The starting design is a nanobody set against the bacterial UPF0235 protein HUU60_11145.

Target sequence: MVIKVKVIPRSAKNSLEETADGSYVARVTAPPIEGAANEAVIKLLAEHFDAAKSRIKLLSGAKSRMKRFELCE

Starting nanobody: EVQLVESGGGLVQPGGSLTLSCAASGSIAVFPTMAWYRQAPGKKRELVAGIKWSGRTKYMDSVKGRFTISRDNAKNSVYLQMNSLRAEDTAVYYCAASRKGKSDDFDYWGQGTLVTVSS

Predicted complex (target, then binder):
Amino acid sequence: MVIKVKVIPRSAKNSLEETADGSYVARVTAPPIEGAANEAVIKLLAEHFDAAKSRIKLLSGAKSRMKRFELCE
Amino acid sequence: EVQLVESGGGLVQPGGSLTLSCAASGSIAVFPTMAWYRQAPGKKRELVAGIKWSGRTKYMDSVKGRFTISRDNAKNSVYLQMNSLRAEDTAVYYCAASRKGKSDDFDYWGQGTLVTVSS
Repeated sequence: MVIKVKVIPRSAKNSLEETADGSYVARVTAPPIEGAANEAVIKLLAEHFDAAKSRIKLLSGAKSRMKRFELCE
Repeated sequence: EVQLVESGGGLVQPGGSLTLSCAASGSIAVFPTMAWYRQAPGKKRELVAGIKWSGRTKYMDSVKGRFTISRDNAKNSVYLQMNSLRAEDTAVYYCAASRKGKSDDFDYWGQGTLVTVSS
């Protein structure tokens, strides 16, 4: 199952918001450096779905603010 | 727009079984939490069982051991297997789903399916 997430780095706090089209907006305190923002988003998604981080995989957009994640069963 | 559609309600004798189904139609949304609620005449709507996307479940005390909630994430569907039914289980059963990840904050509700347990 694949979800789209728009990532806004250097935010005041970490938050996840749902959008009407089924995607998410993730605000993260992490800087926009490779890996740091991605890990922060994985943590937000894991908490949101009450799932282990290992069930959440970055599929595309590692260097983009628009990222796609897989929710592994 | 998401629509939740319940099915499987009906008339059953005490000690009998029913399976309720609920499907979310027309949506690509992922629901962190789905649940079944029920409301008997003159009573408040109450949580029967909840299930997280991860598979973690929660039950009201009076149904533990008799009811089983499950979900199919690929179909955006949730089910309630009801065994050893009693007269006090008679109610309208509602499917609920949340986008927000909280177990008590549901955004979407079905119209309900009637379950009557009677001899």

Numbering runs sequentially along each chain, not by an antibody scheme. In the binder's CDR1 loop, Val30 and Pro32 rest against target Phe49 and its neighbours. In CDR2, Trp53 lies across target Phe49, Ala51, Arg55, Leu71 and Cys72, while binder Lys52, Ser54 and Arg56 gather around target Asp50. From CDR3, Arg99 reaches the target strand carrying Glu18 and Thr19.

The structures and all effects on binding are a computational model's presumably reasonable guesses, not measurements.

## Variant 1: Val30Ile/Ser54Gly

Binder Val30 touches target Met1 and Phe49, while Ser54 meets target Ala51 and hydrogen-bonds to Arg55 and the Asp50 backbone. What does Val30Ile/Ser54Gly do?

Prediction: It scores above the starting design, and both changes carry forward. Ile30 also reaches target Leu71, and Gly54 keeps the Arg55 bond while making a backbone-to-backbone hydrogen bond with target Phe49. Fuller packing, a closer backbone approach or both could explain the gain.

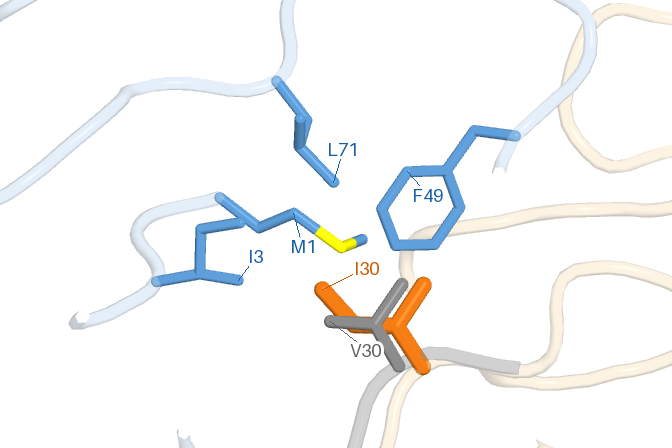
Val30Ile, with the old side chain gray, the new one orange, and target Met1, Ile3, Phe49 and Leu71 blue. Throughout, dashed lines are the polar contacts of just the one model drawn; only those that persist from model to model count as bonds in the text.

## Variant 2: Ile30Phe

Binder Ile30 sits against the hydrophobic target residues Met1, Phe49 and Leu71. How does an aromatic ring fare in Ile30Phe?

Prediction: It scores below the best design so far. Phe30 keeps Met1 and Phe49 but loses Leu71, suggesting that a flat ring fits this patch less well than a branched chain.

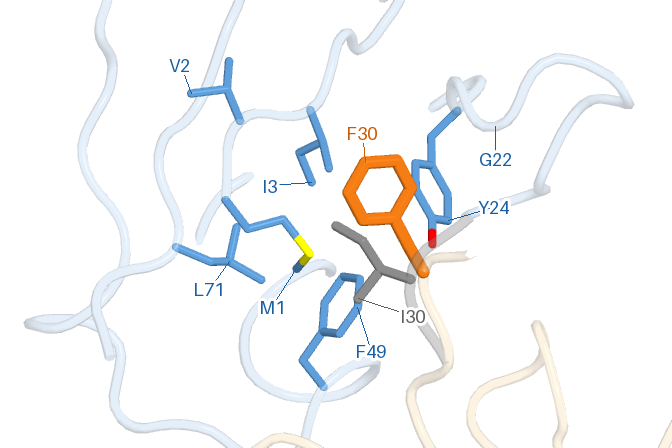
Ile30Phe near target Met1, Phe49 and Leu71.

## Variant 3: Gly54Val/Lys100Thr

Binder Gly54 bonds through its backbone to target Phe49 and Arg55, while Lys100 only grazes target Glu18 and His48. What follows from Gly54Val/Lys100Thr?

Prediction: The pair scores far below the best design so far, with no reliable placement on the target. Branched valine may crowd the backbone contact, though Lys100Thr could also contribute.

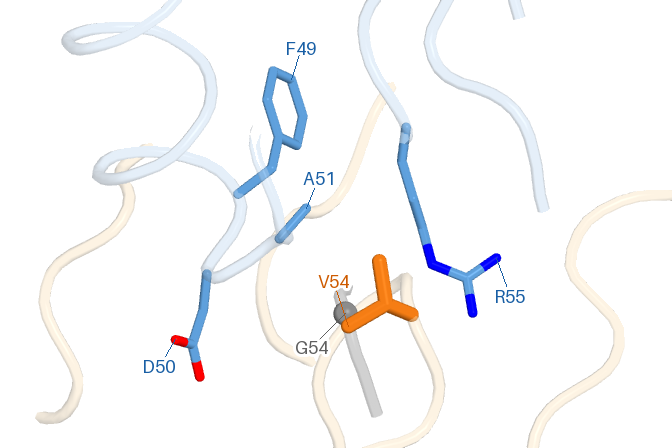
Gly54Val beside target Phe49, Asp50, Ala51 and Arg55.

## Variant 4: Ile30Gly/Trp53Phe

Binder Ile30 and Trp53 share target Phe49 and Leu71, and the tryptophan also covers Ala51 and Arg55. What if both shrink, in Ile30Gly/Trp53Phe?

Prediction: This scores below the best design so far. Gly30 hardly reaches the target, Phe53 trades Ala51 and Arg55 for Met1, and binder Gly54 loses its Arg55 bond. New contacts from binder Arg99 to target Gly22 and Ser23 apparently cannot offset the reduced hydrophobic cover.

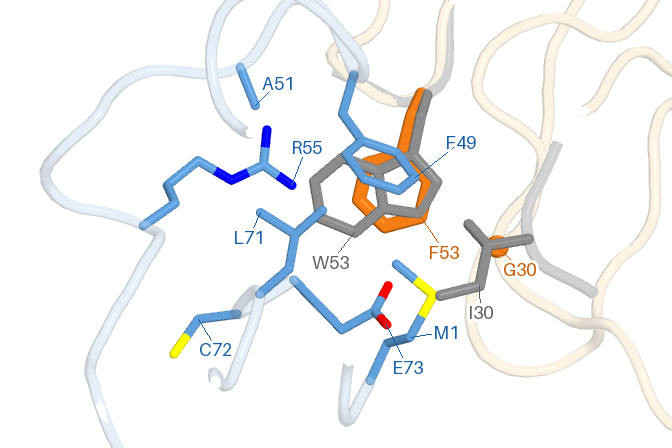
Ile30Gly/Trp53Phe among target Met1, Phe49, Arg55 and Leu71.

## Variant 5: Arg56His/Gly101Asp

Binder Arg56 forms a salt bridge with target Asp50, and Gly101 brushes target His48. Where does Arg56His/Gly101Asp land?

Prediction: It scores far below the best design so far, and its binding arrangement is uncertain. Removing a positive charge and adding a negative one may suit this acidic site poorly, but the pair does not separate the two effects.

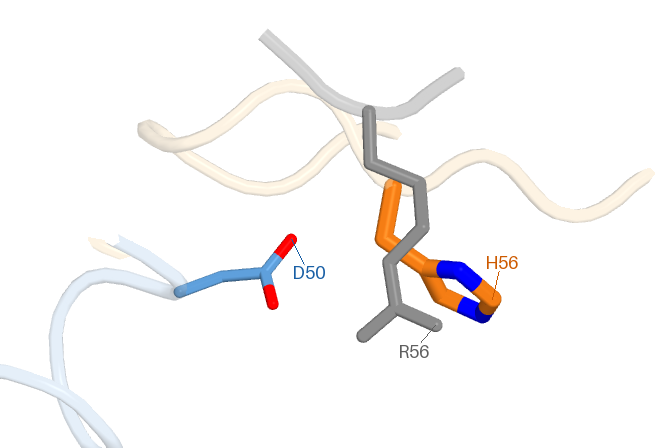
Arg56His opposite target Asp50.

## Variant 6: Gly54Lys/Arg56Ser

Binder Gly54 lies against the backbone of target Phe49, and Arg56 pairs with target Asp50. What happens when Gly54Lys/Arg56Ser moves the positive charge along the loop?

Prediction: The variant scores far below the best design so far and yields no dependable complex. Serine cannot form a salt bridge, and lysine may not fit where glycine sat. Either could be responsible.

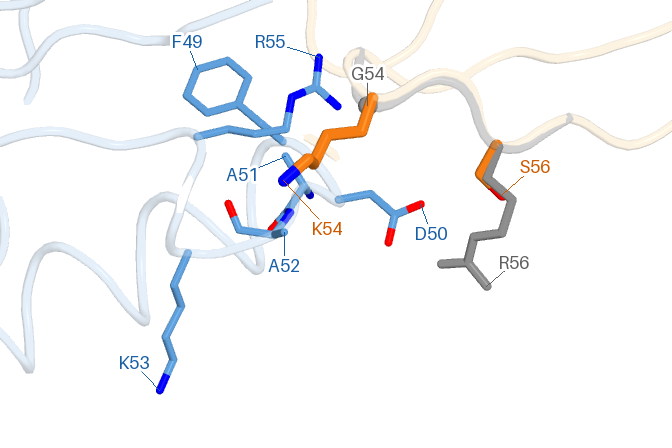
Gly54Lys/Arg56Ser laid onto the earlier design's pose, near target Phe49, Asp50 and Arg55.

## Variant 7: Ile30Val/Arg99Asn

Binder Ile30 touches target Met1, Phe49 and Leu71, while Arg99 has a salt bridge to target Glu18 and a hydrogen bond to the Thr19 backbone. What comes of shortening both with Ile30Val/Arg99Asn?

Prediction: It scores about level with the best design so far and is not kept. Val30 holds the same partners, and binder Trp53 adds target Cys72. Asn99 touches Glu18 and hydrogen-bonds to target Tyr24 and His48, perhaps compensating for arginine's lost bonds.

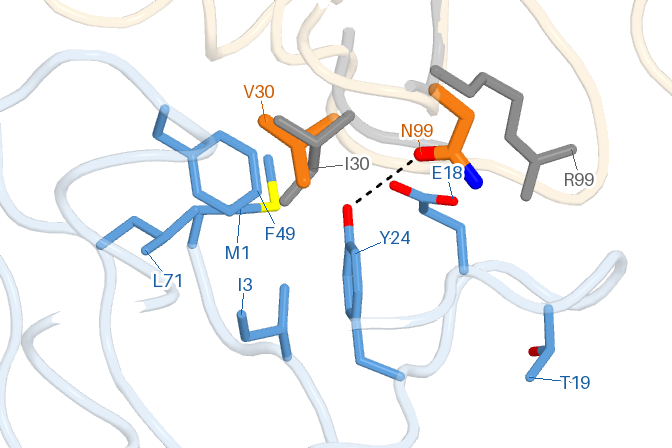
Ile30Val/Arg99Asn with target Met1, Glu18, Tyr24, Phe49 and Leu71.

## Variant 8: Pro32Asn

Binder Pro32 nestles against target His48 and Phe49. How does the polar change Pro32Asn do?

Prediction: It scores far below the best design so far. Asn32 keeps both neighbours and adds a hydrogen bond to the His48 backbone, so the contacts do not explain the drop. Proline's ring restricts the backbone and may hold CDR1 in shape.

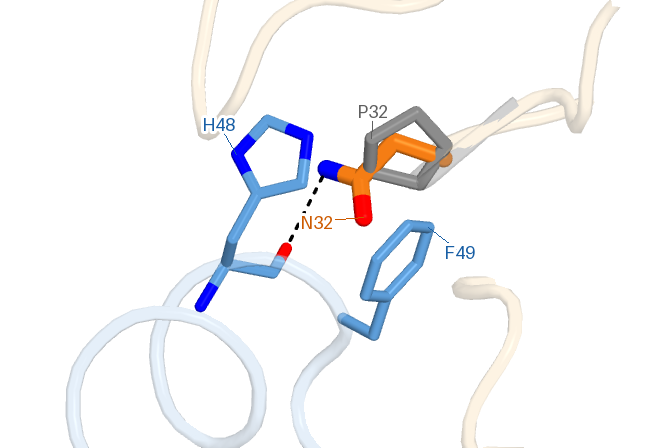
Pro32Asn beside target His48 and Phe49.

## Variant 9: Arg99Gln

Binder Arg99 engages target Glu18 and the Thr19 backbone. What does Arg99Gln, polar but uncharged, bring?

Prediction: Glutamine scores below the best design so far. It still touches Glu18 but loses the salt bridge and the Thr19 bond. Unlike asparagine it finds no substitutes, which probably accounts for the loss.

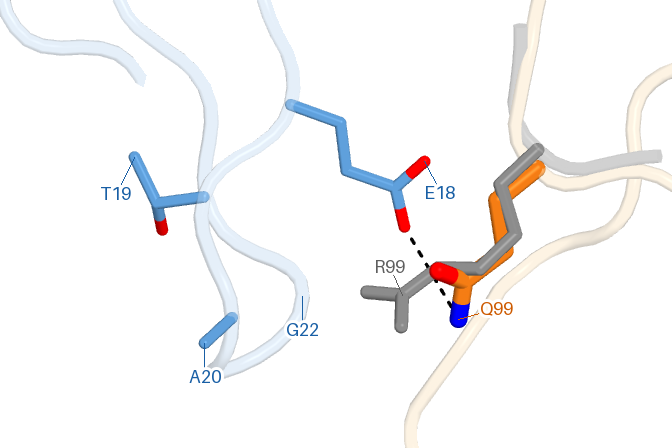
Arg99Gln near target Glu18, Thr19 and Gly22.

## Variant 10: Pro32Leu

Binder Pro32 offers a nonpolar surface to target His48 and Phe49. What about Pro32Leu, which is also nonpolar?

Prediction: This scores far below the best design so far. Leu32 retains both partners, but binder Ile30, Trp53 and Arg99 lose packing against target Leu71, Arg55 and Glu18, respectively. The larger, more flexible residue seems to disturb how the whole nanobody sits.

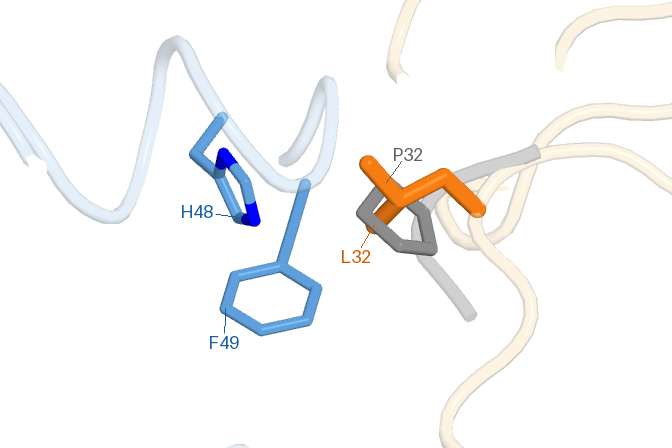
Pro32Leu against target His48 and Phe49.

## Variant 11: Arg56Lys

Binder Arg56 pairs its charge with target Asp50. Arg56Lys keeps that charge, so how does it compare?

Prediction: It scores below the best design so far. Lys56 only skims Asp50, and the salt bridge is gone. Arginine's longer reach and broad guanidinium group probably matter as well as its charge.

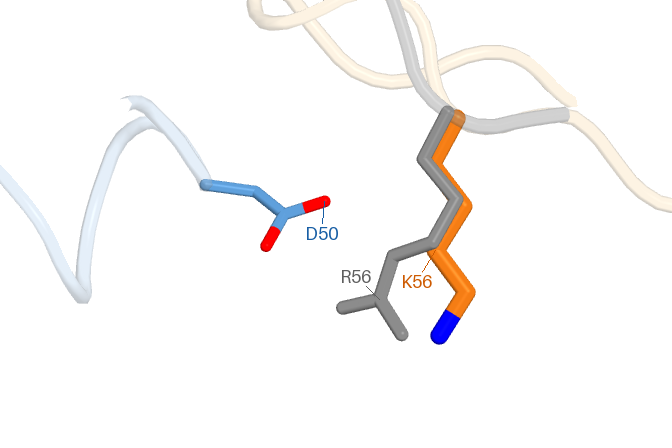
Arg56Lys facing target Asp50.

## Variant 12: Pro32His/Arg99Tyr

Binder Pro32 contacts target His48 and Phe49, and Arg99 contacts target Glu18 and Thr19. What do the aromatic rings of Pro32His/Arg99Tyr do?

Prediction: Together they score far below the best design so far, without a trustworthy docked position. Losing proline is a plausible cause, given its earlier replacements, though tyrosine's share is unknown.

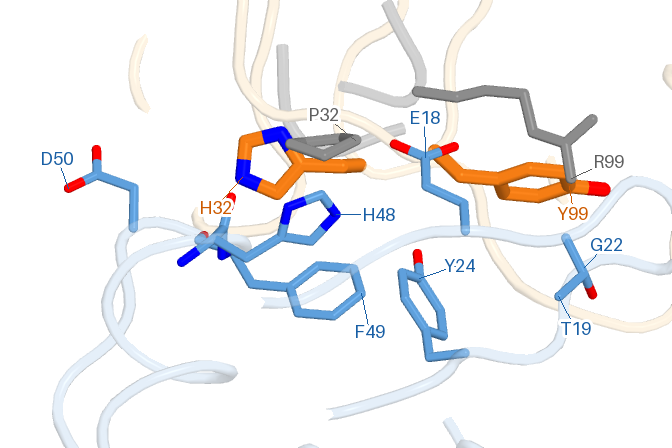
Pro32His/Arg99Tyr with target Glu18, Tyr24, His48 and Phe49.

## Variant 13: Ile30Trp

Binder Ile30 occupies the patch formed by target Met1, Phe49 and Leu71. How does that patch take Ile30Trp?

Prediction: Tryptophan scores far below the best design so far. It gains target Ile3 and Tyr24 but loses Leu71. Binder Trp53 picks up target Cys72, while Gly54 loses its bond to target Arg55. The bulk probably shifts neighbouring CDR2, so extra contacts need not mean a better fit.

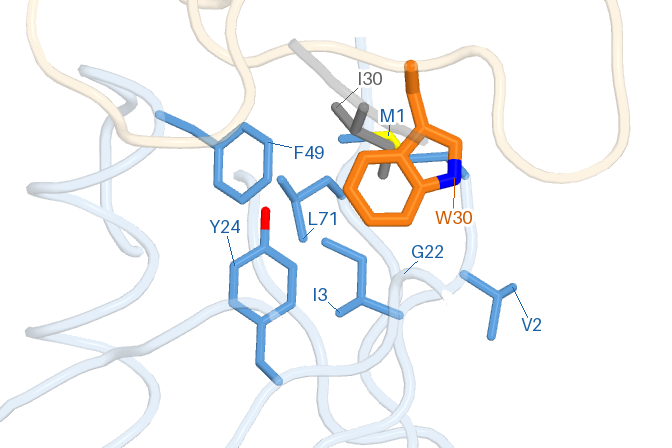
Ile30Trp among target Met1, Ile3, Tyr24, Phe49 and Leu71.

## Variant 14: Arg56His

Binder Arg56 holds the salt bridge to target Asp50. What does Arg56His do alone?

Prediction: It scores below the best design so far. Histidine hardly reaches Asp50, and being short and mostly neutral, it is presumably a poor partner. The fall is smaller than with Arg56His/Gly101Asp, implying that Gly101Asp added harm there.

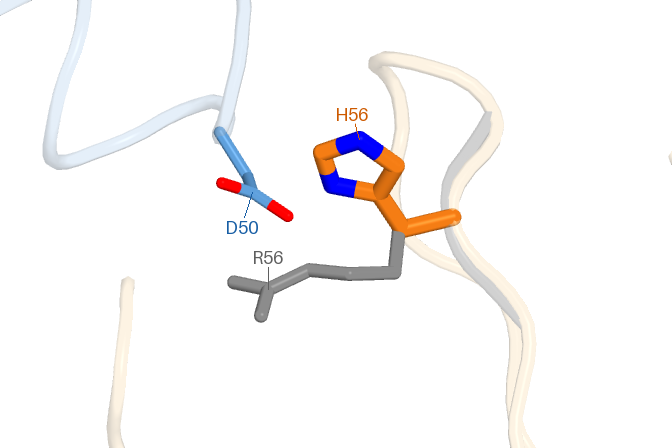
Arg56His near target Asp50.

## Variant 15: Arg99Phe

Binder Arg99 both lies against target Glu18 and bonds to it and to Thr19. Where does the nonpolar change Arg99Phe stand?

Prediction: The variant scores below the best design so far. Phe99 rests on target Glu18, Gly22 and Tyr24, while binder Trp53 and Lys100 add packing with target Cys72 and Glu18, respectively. That apparently does not repay the lost polar bonds.

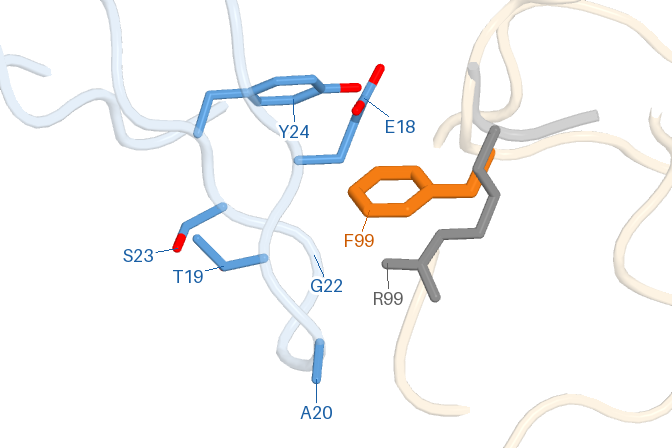
Arg99Phe beside target Glu18, Gly22 and Tyr24.

## Variant 16: Pro32Leu/Arg99Lys

Binder Pro32 leans on target His48 and Phe49, and Arg99 pairs with target Glu18. What results from Pro32Leu/Arg99Lys?

Prediction: It scores far below the best design so far, and no convincing complex emerges. Pro32Leu was very costly alone, so this says little about lysine.

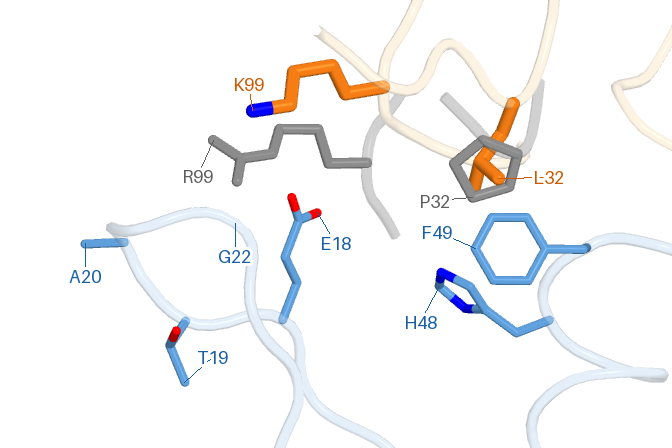
Pro32Leu/Arg99Lys with target Glu18, Thr19, His48 and Phe49.

## Variant 17: Ala29Phe

Binder Ala29, in CDR1, makes no consistent contact with the target. What is the effect of Ala29Phe?

Prediction: It scores above the best design so far and carries forward. Phe29 settles against target Gly22. Since glycine has no side chain, the ring can probably lie close to the strand, widening the interface without crowding its centre.

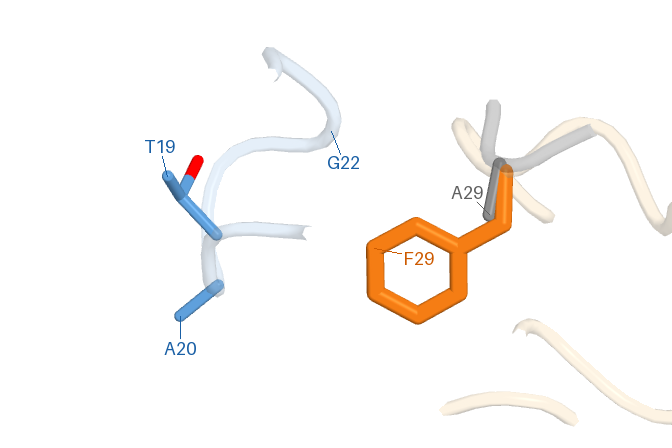
Ala29Phe near target Thr19, Ala20 and Gly22.

## Variant 18: Pro32Leu/Arg99Leu

With Phe29 in place, binder Pro32 still touches target His48 and Phe49, while Arg99 rests on target Glu18 and hydrogen-bonds to Thr19 and His48. How does Pro32Leu/Arg99Leu fare?

Prediction: The pair scores far below the best design so far and cannot be placed with confidence. Proline's loss is again a likely cause, possibly compounded by removing a polar side chain at position 99.

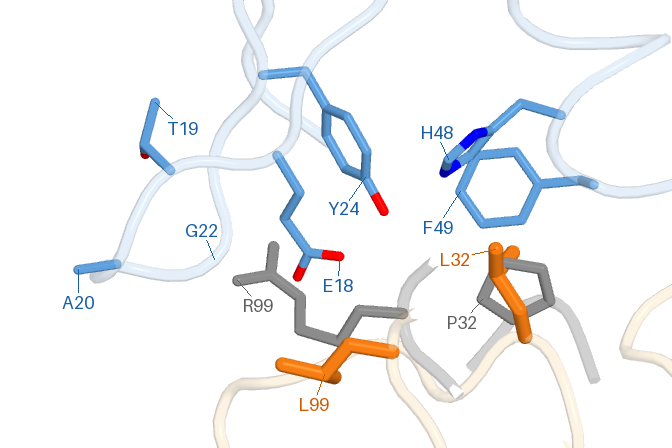
Pro32Leu/Arg99Leu among target Glu18, Thr19, His48 and Phe49.

## What the target favors

The best design overall carries Ala29Phe/Val30Ile/Ser54Gly. It scores far above the starting design, and its interface is predicted with confidence.

Final nanobody: EVQLVESGGGLVQPGGSLTLSCAASGSIFIFPTMAWYRQAPGKKRELVAGIKWGGRTKYMDSVKGRFTISRDNAKNSVYLQMNSLRAEDTAVYYCAASRKGKSDDFDYWGQGTLVTVSS

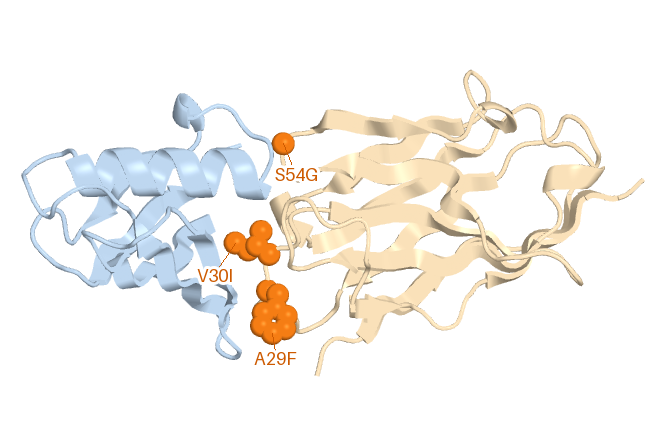
The final complex, with the target pale blue, the binder pale orange and side chains that differ from the start as orange spheres.

The predictions favor a snug hydrophobic centre around target Met1, Phe49 and Leu71. On the binder, that means isoleucine or perhaps valine at position 30, proline at 32, and probably tryptophan at 53, which was changed only in a pair. At the edge, they favor phenylalanine at 29 over target Gly22.

Around that centre, they favor binder Arg56 for target Asp50 and a hydrogen-bonding residue at 99, either arginine or possibly asparagine. Glycine at 54 appears to suit the backbone contact with target Phe49, though it was never isolated.

The changes to avoid are replacing Pro32, putting aromatic rings at 30, shortening Arg56, and using glutamine or phenylalanine at 99. Less certainly, the predictions also disfavor bulk at 54 and aspartate at 101.